# Designing a nanobody against carbon monoxide dehydrogenase subunit G

Target, carbon monoxide dehydrogenase subunit G from Sulfobacillus thermosulfidooxidans: MNIMEHISVPLEPDALWEMLTKDFEQVAQCLPGLWEFTWEEDNRYHMQMSVKVGPVAMNFVGELLLKQIDAANKILQMESTARDPKMASSTTMNLTIQLKEDGDGSLIVVDAQVDVRGKAASLGWGMIQPKAKSLMKDFAKNLKGLVTEPTT

Starting nanobody, numbered sequentially along the chain: QVQLQESGGGSVQAGGSLKLSCAASGRISSTYNMGWFRQAPGQDREFVATINSDDMSIYADSVKGRFTISRDNAKNTGYLQMNSLKPEDTAVYYCAATKLGGYSKEDRYDYWGQGTQVTVSS

Structure prediction before any mutation:
């Protein structure tokens, strides 16, 4: 299933690109429910995340791989795989982010393809999509706060 | 701007219980995470527990099964129920809040309380 989102950020594209590519771990922390997101090797990051989808608690352990970093077009491509052993479930996400100019700031174009397998797949798109959209909305709010606050 | 104030600290004998509270003065939105940390004299501040925006929680191994973190969003208050207390639990306990992930890591928290002393005698 596919999720398309646009995020307006009050930071010009070159500065935002530098933040995304050089402070990626900090940016990832804008995602609610993320317990752990740490570099392992090459372009691979370890992650742990806990969220509720409807009435069901999900506890994911997995990784994220940066597949492409295209500075000329300001495109990031990522693949994330995660498992919830308790729910006998897994997810795969293919994420493409592109930065575009938007007045004095940037527009982030997000294209996410999400595949859910195992018991969690029985929740259906009607439960998964609203949660995914809510996470993206909260990520956007946290990212805007991050780019407007002084670094400490 | 969020301000945090801990309460409920004190002295108890080993095996006893205490419940800490963390009152927030600003609105804690559904995206805020609340955590508890502690610092014994001469030691680094260490993670105790955190509860995320979905009311899911994680604990340090040293307190699992003995401590329970919770919160009441209507009262803007977090709680730490501490059971089966040990002398090793003696520390100043701090509550903290953040909108960011990485909840077990001290440097991810934006707002901190002043701390409340917990003393567990043998």
């Amino acid at each position: 299933m596919n999720i398309m989102e646009h995020i307006s950020v009050p930071l010009e594209p070159d500065a935002l690109w530098e933040m995304l590519t050089k402070d990626f771990e900090q940016v990832a922390q804008c995602l609610p429910g993320l317990w752990e997101f740490t570099w392992e090797e090459d372009n691979r990051y370890h992650m742990q995340m806990s969220v509720k989808v409807g009435p069901v608690a999900m506890n994911f352990v997995g990784e994220l791989l940066l597949k492409q970093i295209d500075a000329a077009n300001k495109i990031l491509q990522m693949e994330s795989t995660a498992r919830d052993p308790k729910m006998a479930s897994s997810t795969t996400m293919n994420l493409t982010i592109q930065l575009k100019e938007d007045g004095d700031g940037s527009l982030i174009v997000v294209d996410a393809q999400v595949d859910v397998r195992g018991k969690a797949a029985s929740l259906g798109w009607g439960m998964i999509q609203p949660k995914a959209k809510s996470l993206m909305k909260d990520f956007a709010k946290n990212l805007k706060g991050l780019v407007t606050e002084p670094t400490t | 701007q969020v301000q945090l104030q801990e309460s409920g600290g004190g002295s108890v004998q080993a095996g006893g219980s205490l419940k800490l509270s963390c009152a927030a003065s600003g609105r804690i939105s559904s995206t805020y995470n609340m955590g508890w940390f502690r610092q014994a004299p001469g030691q680094d501040r260490e993670f105790v527990a955190t509860i995320n925006s979905d009311d899911m929680s994680i604990y340090a191994d040293s307190v699992k099964g003995r401590f329970t973190i919770s919160r009441d969003n209507a009262k803007n208050t977090g709680y730490l129920q501490m059971n089966s207390l040990k002398p090793e639990d003696t520390a100043v306990y701090y509550c903290a809040a953040t909108k960011l992930g990485g909840y077990s890591k001290e440097d991810r928290y934006d707002y901190w309380g002043q701390g409340t002393q917990v003393t567990v005698s043998s």

All structures and binding effects here are computed predictions, not measurements.

1. Problem: Do D to I at position 54 (CDR2) and K to D at position 99 (CDR3) make a stronger predicted binder? Solution: No, a weaker one. Neither this design nor its parent, the starting nanobody, docks convincingly, so contacts cannot explain the difference.

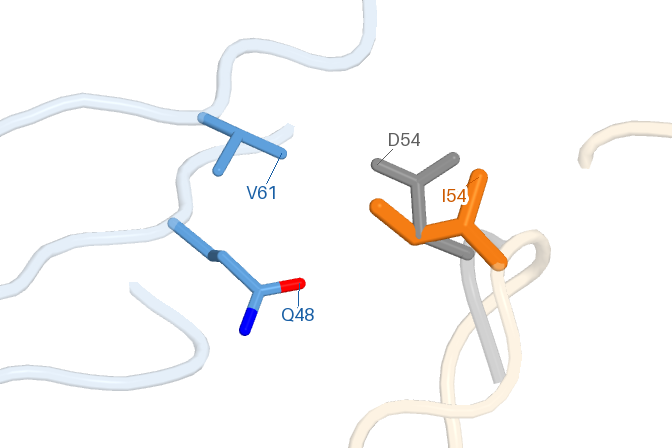
D to I at position 54 near target Q48 and V61, with the parent overlaid on the new pose (old side chain gray, new orange, target blue). Dashes in these pictures mark polar contacts in a single prediction; the text counts only contacts that most of the models share.

2. Problem: Does N to W at position 52 (CDR2) outperform the parent in predicted binding? Solution: No, it underperforms. The placement stays uncertain, leaving no reliable contacts by which to judge the bulky ring.

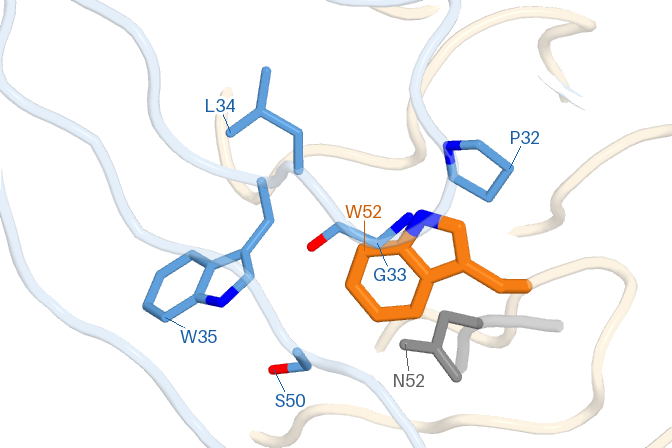
N to W at position 52, with target P32 through W35 and S50.

3. Problem: Would L to V at position 100 (CDR3) loosen the predicted grip? Solution: Yes, it would. This shorter, branched side chain still yields no dependable pose, and the cause is unclear.

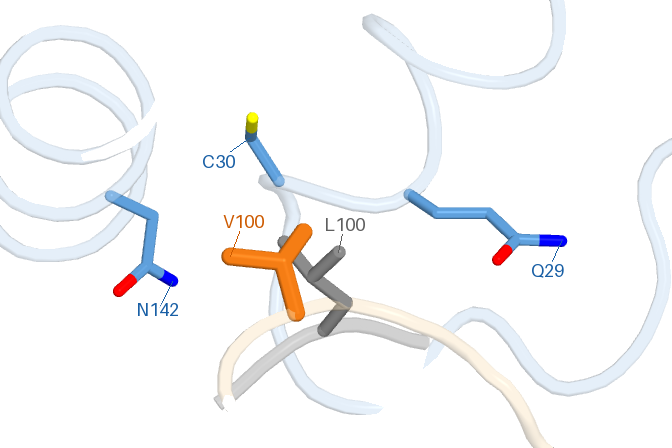
L to V at position 100, with target Q29, C30 and N142.

4. Problem: Is the design with L to G at position 100 predicted to bind more strongly? Solution: Yes, and it becomes the parent. A credible pose emerges, with G100 brushing target Q29 through P32 and N142. Lacking a side chain, glycine may let CDR3 bend and approach more closely than leucine or valine allows.

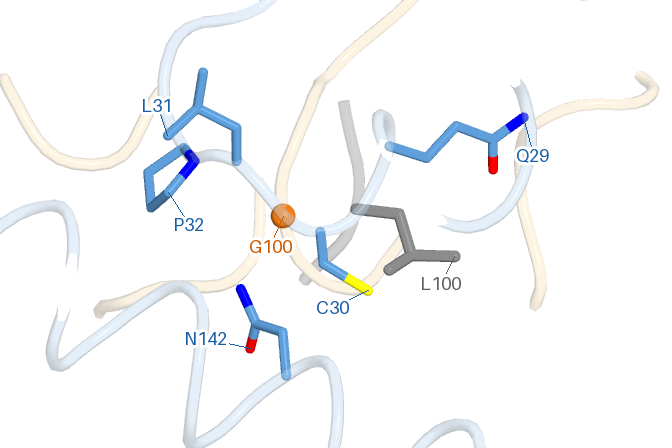
L to G at position 100, with target Q29 through P32 and N142.

5. Problem: Do Y to F at position 103 and S to G at position 104, both in CDR3, beat the parent's predicted binding? Solution: No, they fall short. Y103 rests against target W35 and E36, whereas F103 keeps only W35, and G104 gives up serine's light contact with E36. Either lost hydroxyl could matter.

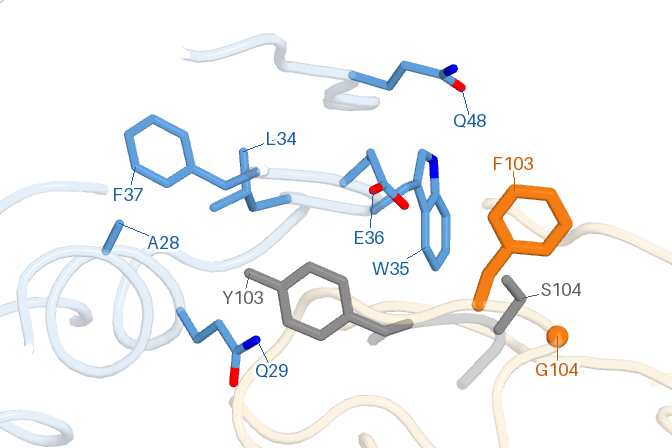
Y to F at position 103 and S to G at 104, near target W35 and E36.

6. Problem: Would G to K at position 102 and Y to L at position 103 cost predicted grip? Solution: Yes, a great deal. In the parent, G102 forms a backbone-to-backbone hydrogen bond with target L34, and Y103 covers target W35 and E36. The new design has no reliable pose. Lysine may crowd the backbone pairing, but the edits are not separated.

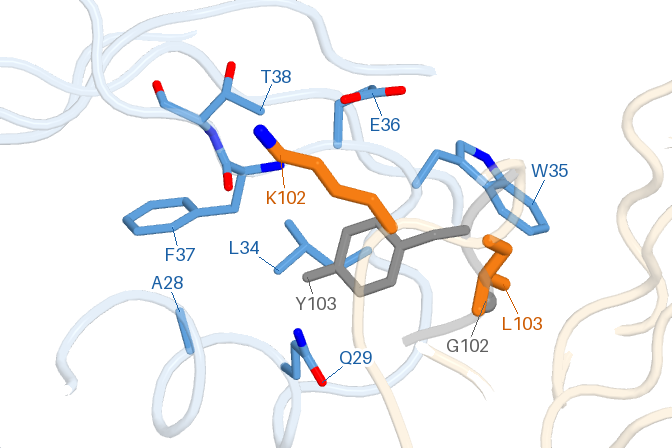
G to K at position 102 and Y to L at 103, overlaid on the parent's pose near target L34 through E36.

7. Problem: Does S to E at position 53 (CDR2) strengthen predicted binding? Solution: No, it weakens it sharply. Serine grazes target P32, while glutamate leaves the docking unresolved. A negative charge may be unwelcome beside that nonpolar ring and the nearby target D138.

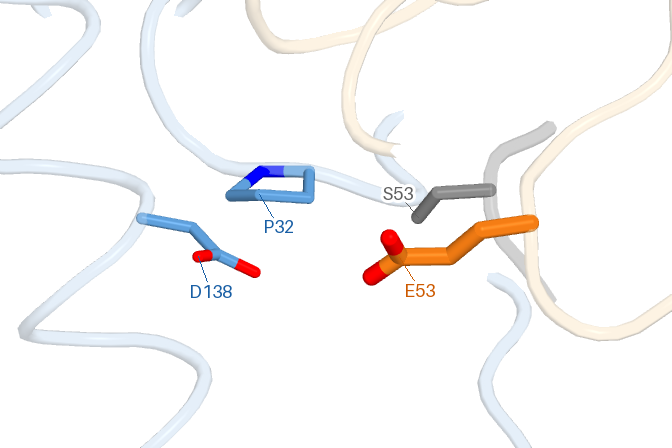
S to E at position 53, overlaid on the parent's pose near target P32 and D138.

8. Problem: Is I to K at position 58 (CDR2) predicted to outperform the parent? Solution: Yes, and the edit is carried forward. Both residues lie against target W35, so the contacts alone do not explain the gain. Lysine's flexible chain may follow the ring while its charged tip stays solvated.

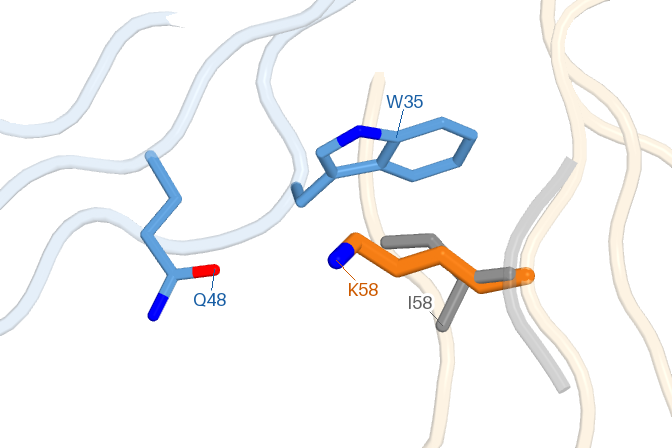
I to K at position 58, with target W35 and Q48.

9. Problem: With M to F at position 56 (CDR2), would the modelled grip slacken? Solution: Yes. Phenylalanine keeps methionine's contacts with target S50, V51, K52 and A57 and adds W35, but binder R108 loses its packing against target Q29. The rigid ring may shift the nanobody, trading one contact for another.

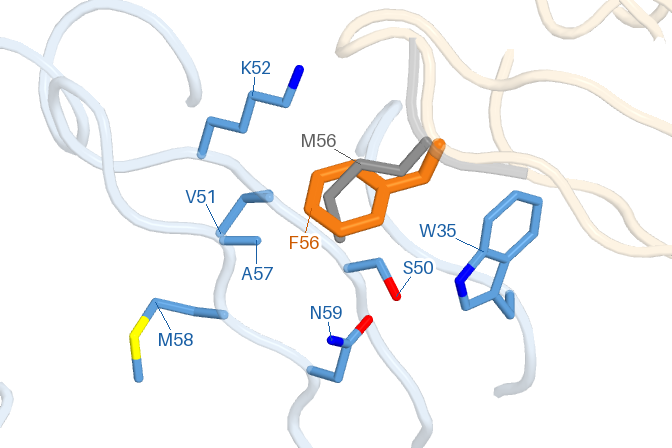
M to F at position 56, with target W35, S50 through K52 and A57.

10. Problem: Does S to R at position 29 (CDR1) give a stronger predicted binder? Solution: No, it binds about as well in the model, and the parent stays. Serine hydrogen-bonds to target K141, while arginine finds no lasting partner. That bond therefore seems dispensable.

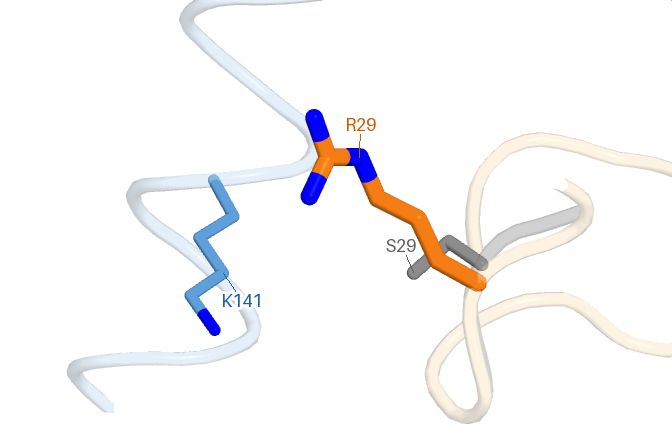
S to R at position 29, with target K141.

11. Problem: Does N to Q at position 52 surpass the parent in predicted binding? Solution: No, it falls far behind. Asparagine sits against target G33 and W35 and hydrogen-bonds to the backbone of target S50. Glutamine leaves no trustworthy pose, suggesting that even one extra carbon misplaces the amide.

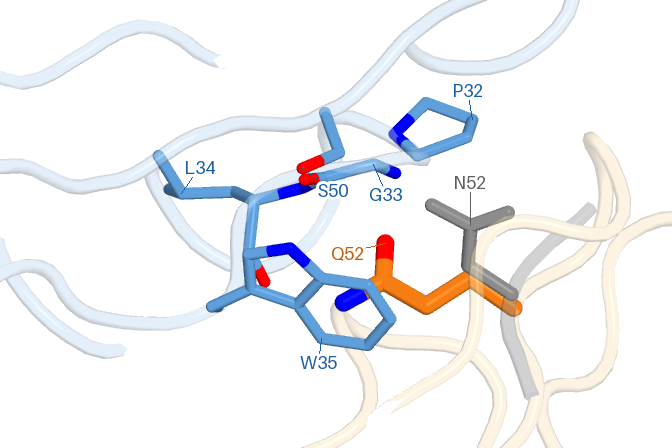
N to Q at position 52, overlaid on the parent's pose near target G33, W35 and S50.

12. Problem: Would K to H at position 58 weaken the predicted hold? Solution: Yes. Lysine's contact with target W35 disappears, and histidine makes no stable replacement. Its short, rigid side chain probably cannot adjust to the tryptophan.

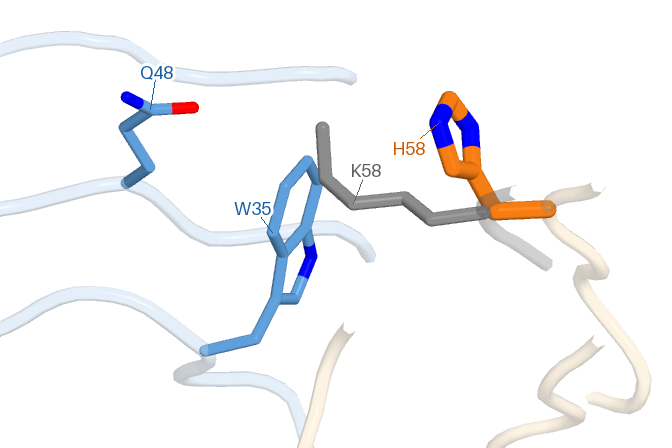
K to H at position 58, with target W35 and Q48.

13. Problem: Is the design with M to Q at position 56 expected to bind more tightly? Solution: No, much more weakly. Methionine lies along target S50 through K52 and A57, whereas glutamine gives no convincing pose. The two are similar in size, so this strand surface appears to need a nonpolar partner.

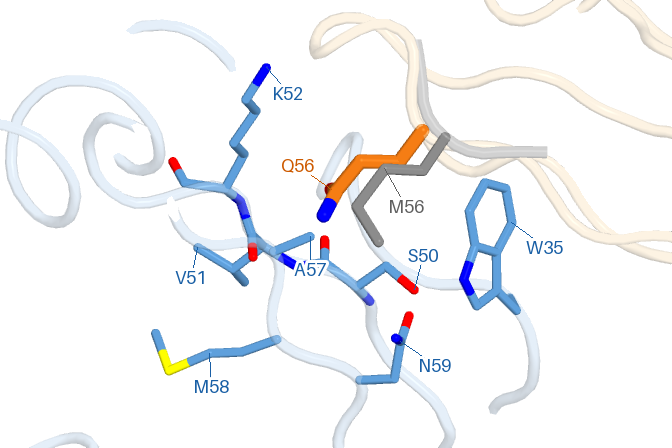
M to Q at position 56, with target S50 through K52 and A57.

14. Problem: Do S to M at position 53 and K to R at position 99 improve on the parent's predicted binding? Solution: Yes, and both are kept. Where serine only skims target P32, M53 nestles against P32, G33 and V51. Where lysine lightly meets target Q29, G145 and E149, R99 presses on N142 and G145 and forms a salt bridge with E149. Binder G101 also gains a backbone hydrogen bond with target L31. Fuller nonpolar packing and charge pairing may both help, but neither edit is tested alone.

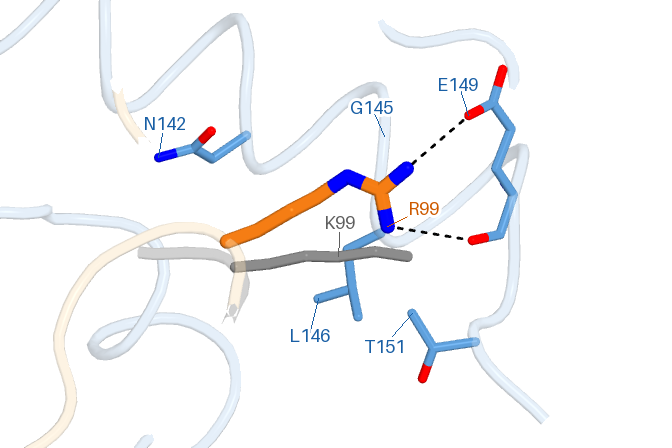
K to R at position 99, with target N142, G145 and E149.

15. Problem: Would K to Y at position 58 loosen the predicted grip? Solution: Yes, greatly. Like histidine, tyrosine fails to keep lysine's contact with target W35. Aromatic stacking might seem natural here, but the geometry apparently suits an aliphatic chain better.

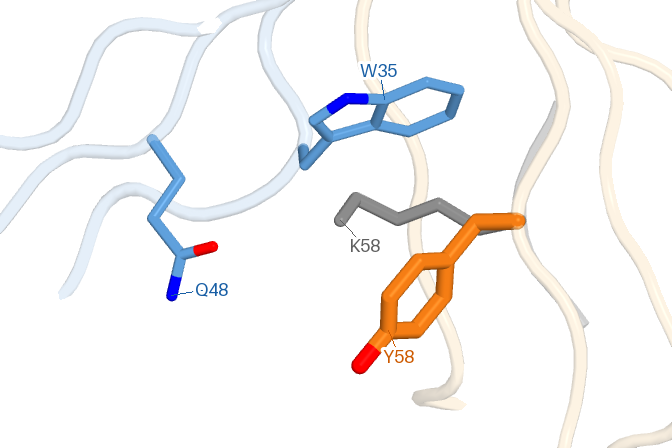
K to Y at position 58, with target W35 and Q48.

16. Problem: Does D to S at position 54 yield a stronger predicted binder? Solution: No, a far weaker one, without a dependable pose. Aspartate packs against target K52, hydrogen-bonds to its backbone and forms a salt bridge with target K131. Neutral serine cannot pair with that charge, which likely removes an anchor.

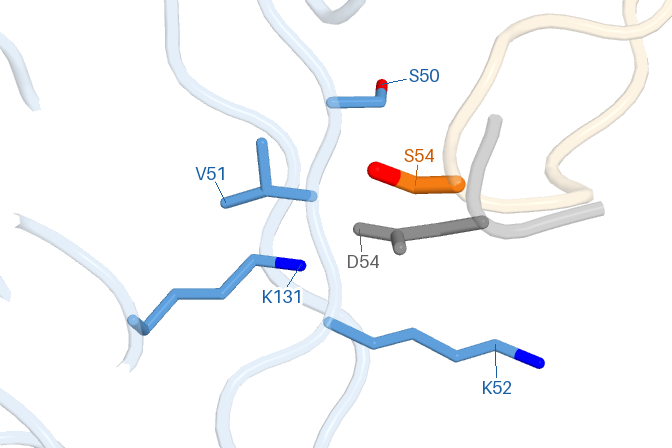
D to S at position 54, overlaid on the parent's pose near target K52 and K131.

17. Problem: Do R to Y at position 99 and D to H at position 110 (CDR3) outdo the parent's predicted binding? Solution: No, they underperform. Y99 keeps target N142 and reaches L146, but drops G145 and the E149 salt bridge. H110 loses aspartate's contact with target T151. The missing charge pair is a plausible cause, though either edit could contribute.

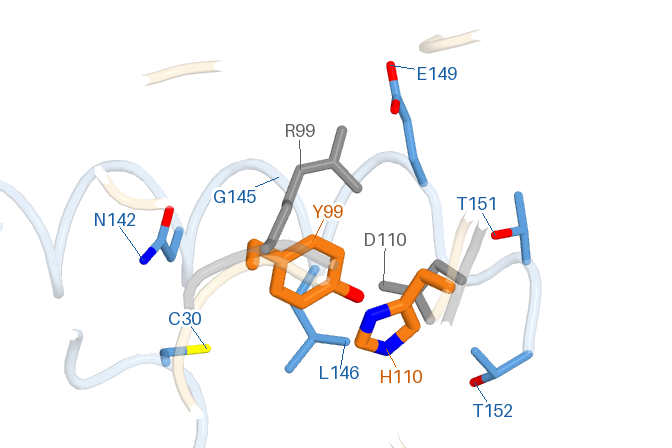
R to Y at position 99 and D to H at 110, near target N142, L146, E149 and T151.

18. Problem: Would T to R at position 50 (CDR2) and Y to A at position 103 reduce the predicted grip? Solution: Yes. R50 retains threonine's packing on target W35, adding a hydrogen bond to its backbone and a salt bridge with target E36. However, A103 scarcely reaches the two residues that tyrosine covers. The lost ring may outweigh the new bonds, but their separate effects are unknown.

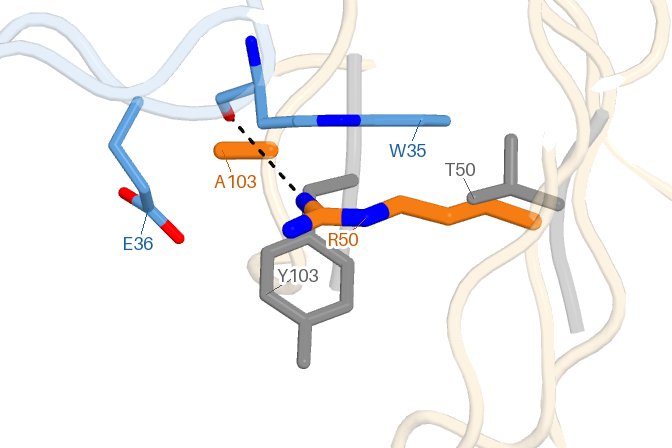
T to R at position 50 and Y to A at 103, with target W35 and E36.

The best design overall is number 14, carrying L to G at position 100, I to K at 58, S to M at 53 and K to R at 99. Its predicted binding is far better than the start's, and its modelled interface is moderately confident.

Final sequence: QVQLQESGGGSVQAGGSLKLSCAASGRISSTYNMGWFRQAPGQDREFVATINMDDMSKYADSVKGRFTISRDNAKNTGYLQMNSLKPEDTAVYYCAATRGGGYSKEDRYDYWGQGTQVTVSS

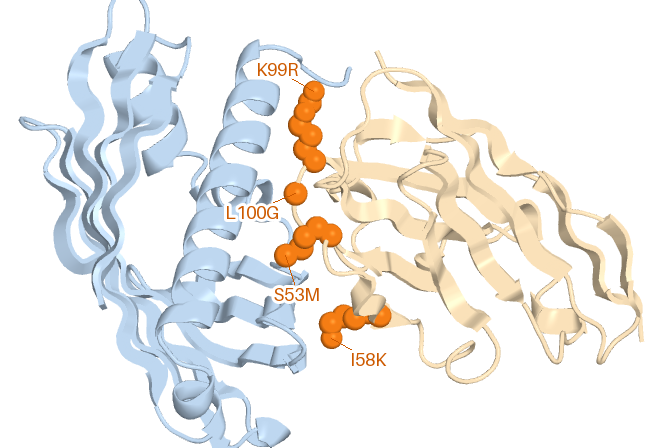
The final complex, with the target pale blue, the binder pale orange and side chains that differ from the start as orange spheres.

What does this target want? The predictions favor a CDR3 that fits closely along target Q29 through L34, with glycine at binder position 100 and backbone hydrogen bonds from G101 and G102. Binder T50, N52, K58 and Y103 surround target W35, with a short amide preferred at 52 and a flexible chain at 58. Position 56 favors a pliable nonpolar side chain, and binder D54 supplies a negative charge for target K131. Binder M53 and R99, supported as a pair, provide nonpolar packing at target P32 and a positive charge for target E149.

The predictions argue against larger residues at binder position 52, glutamate at 53, losing the acid at 54, glutamine or phenylalanine at 56, and rings at 58. Every design that replaces Y103 also fares worse, though each carries a second edit.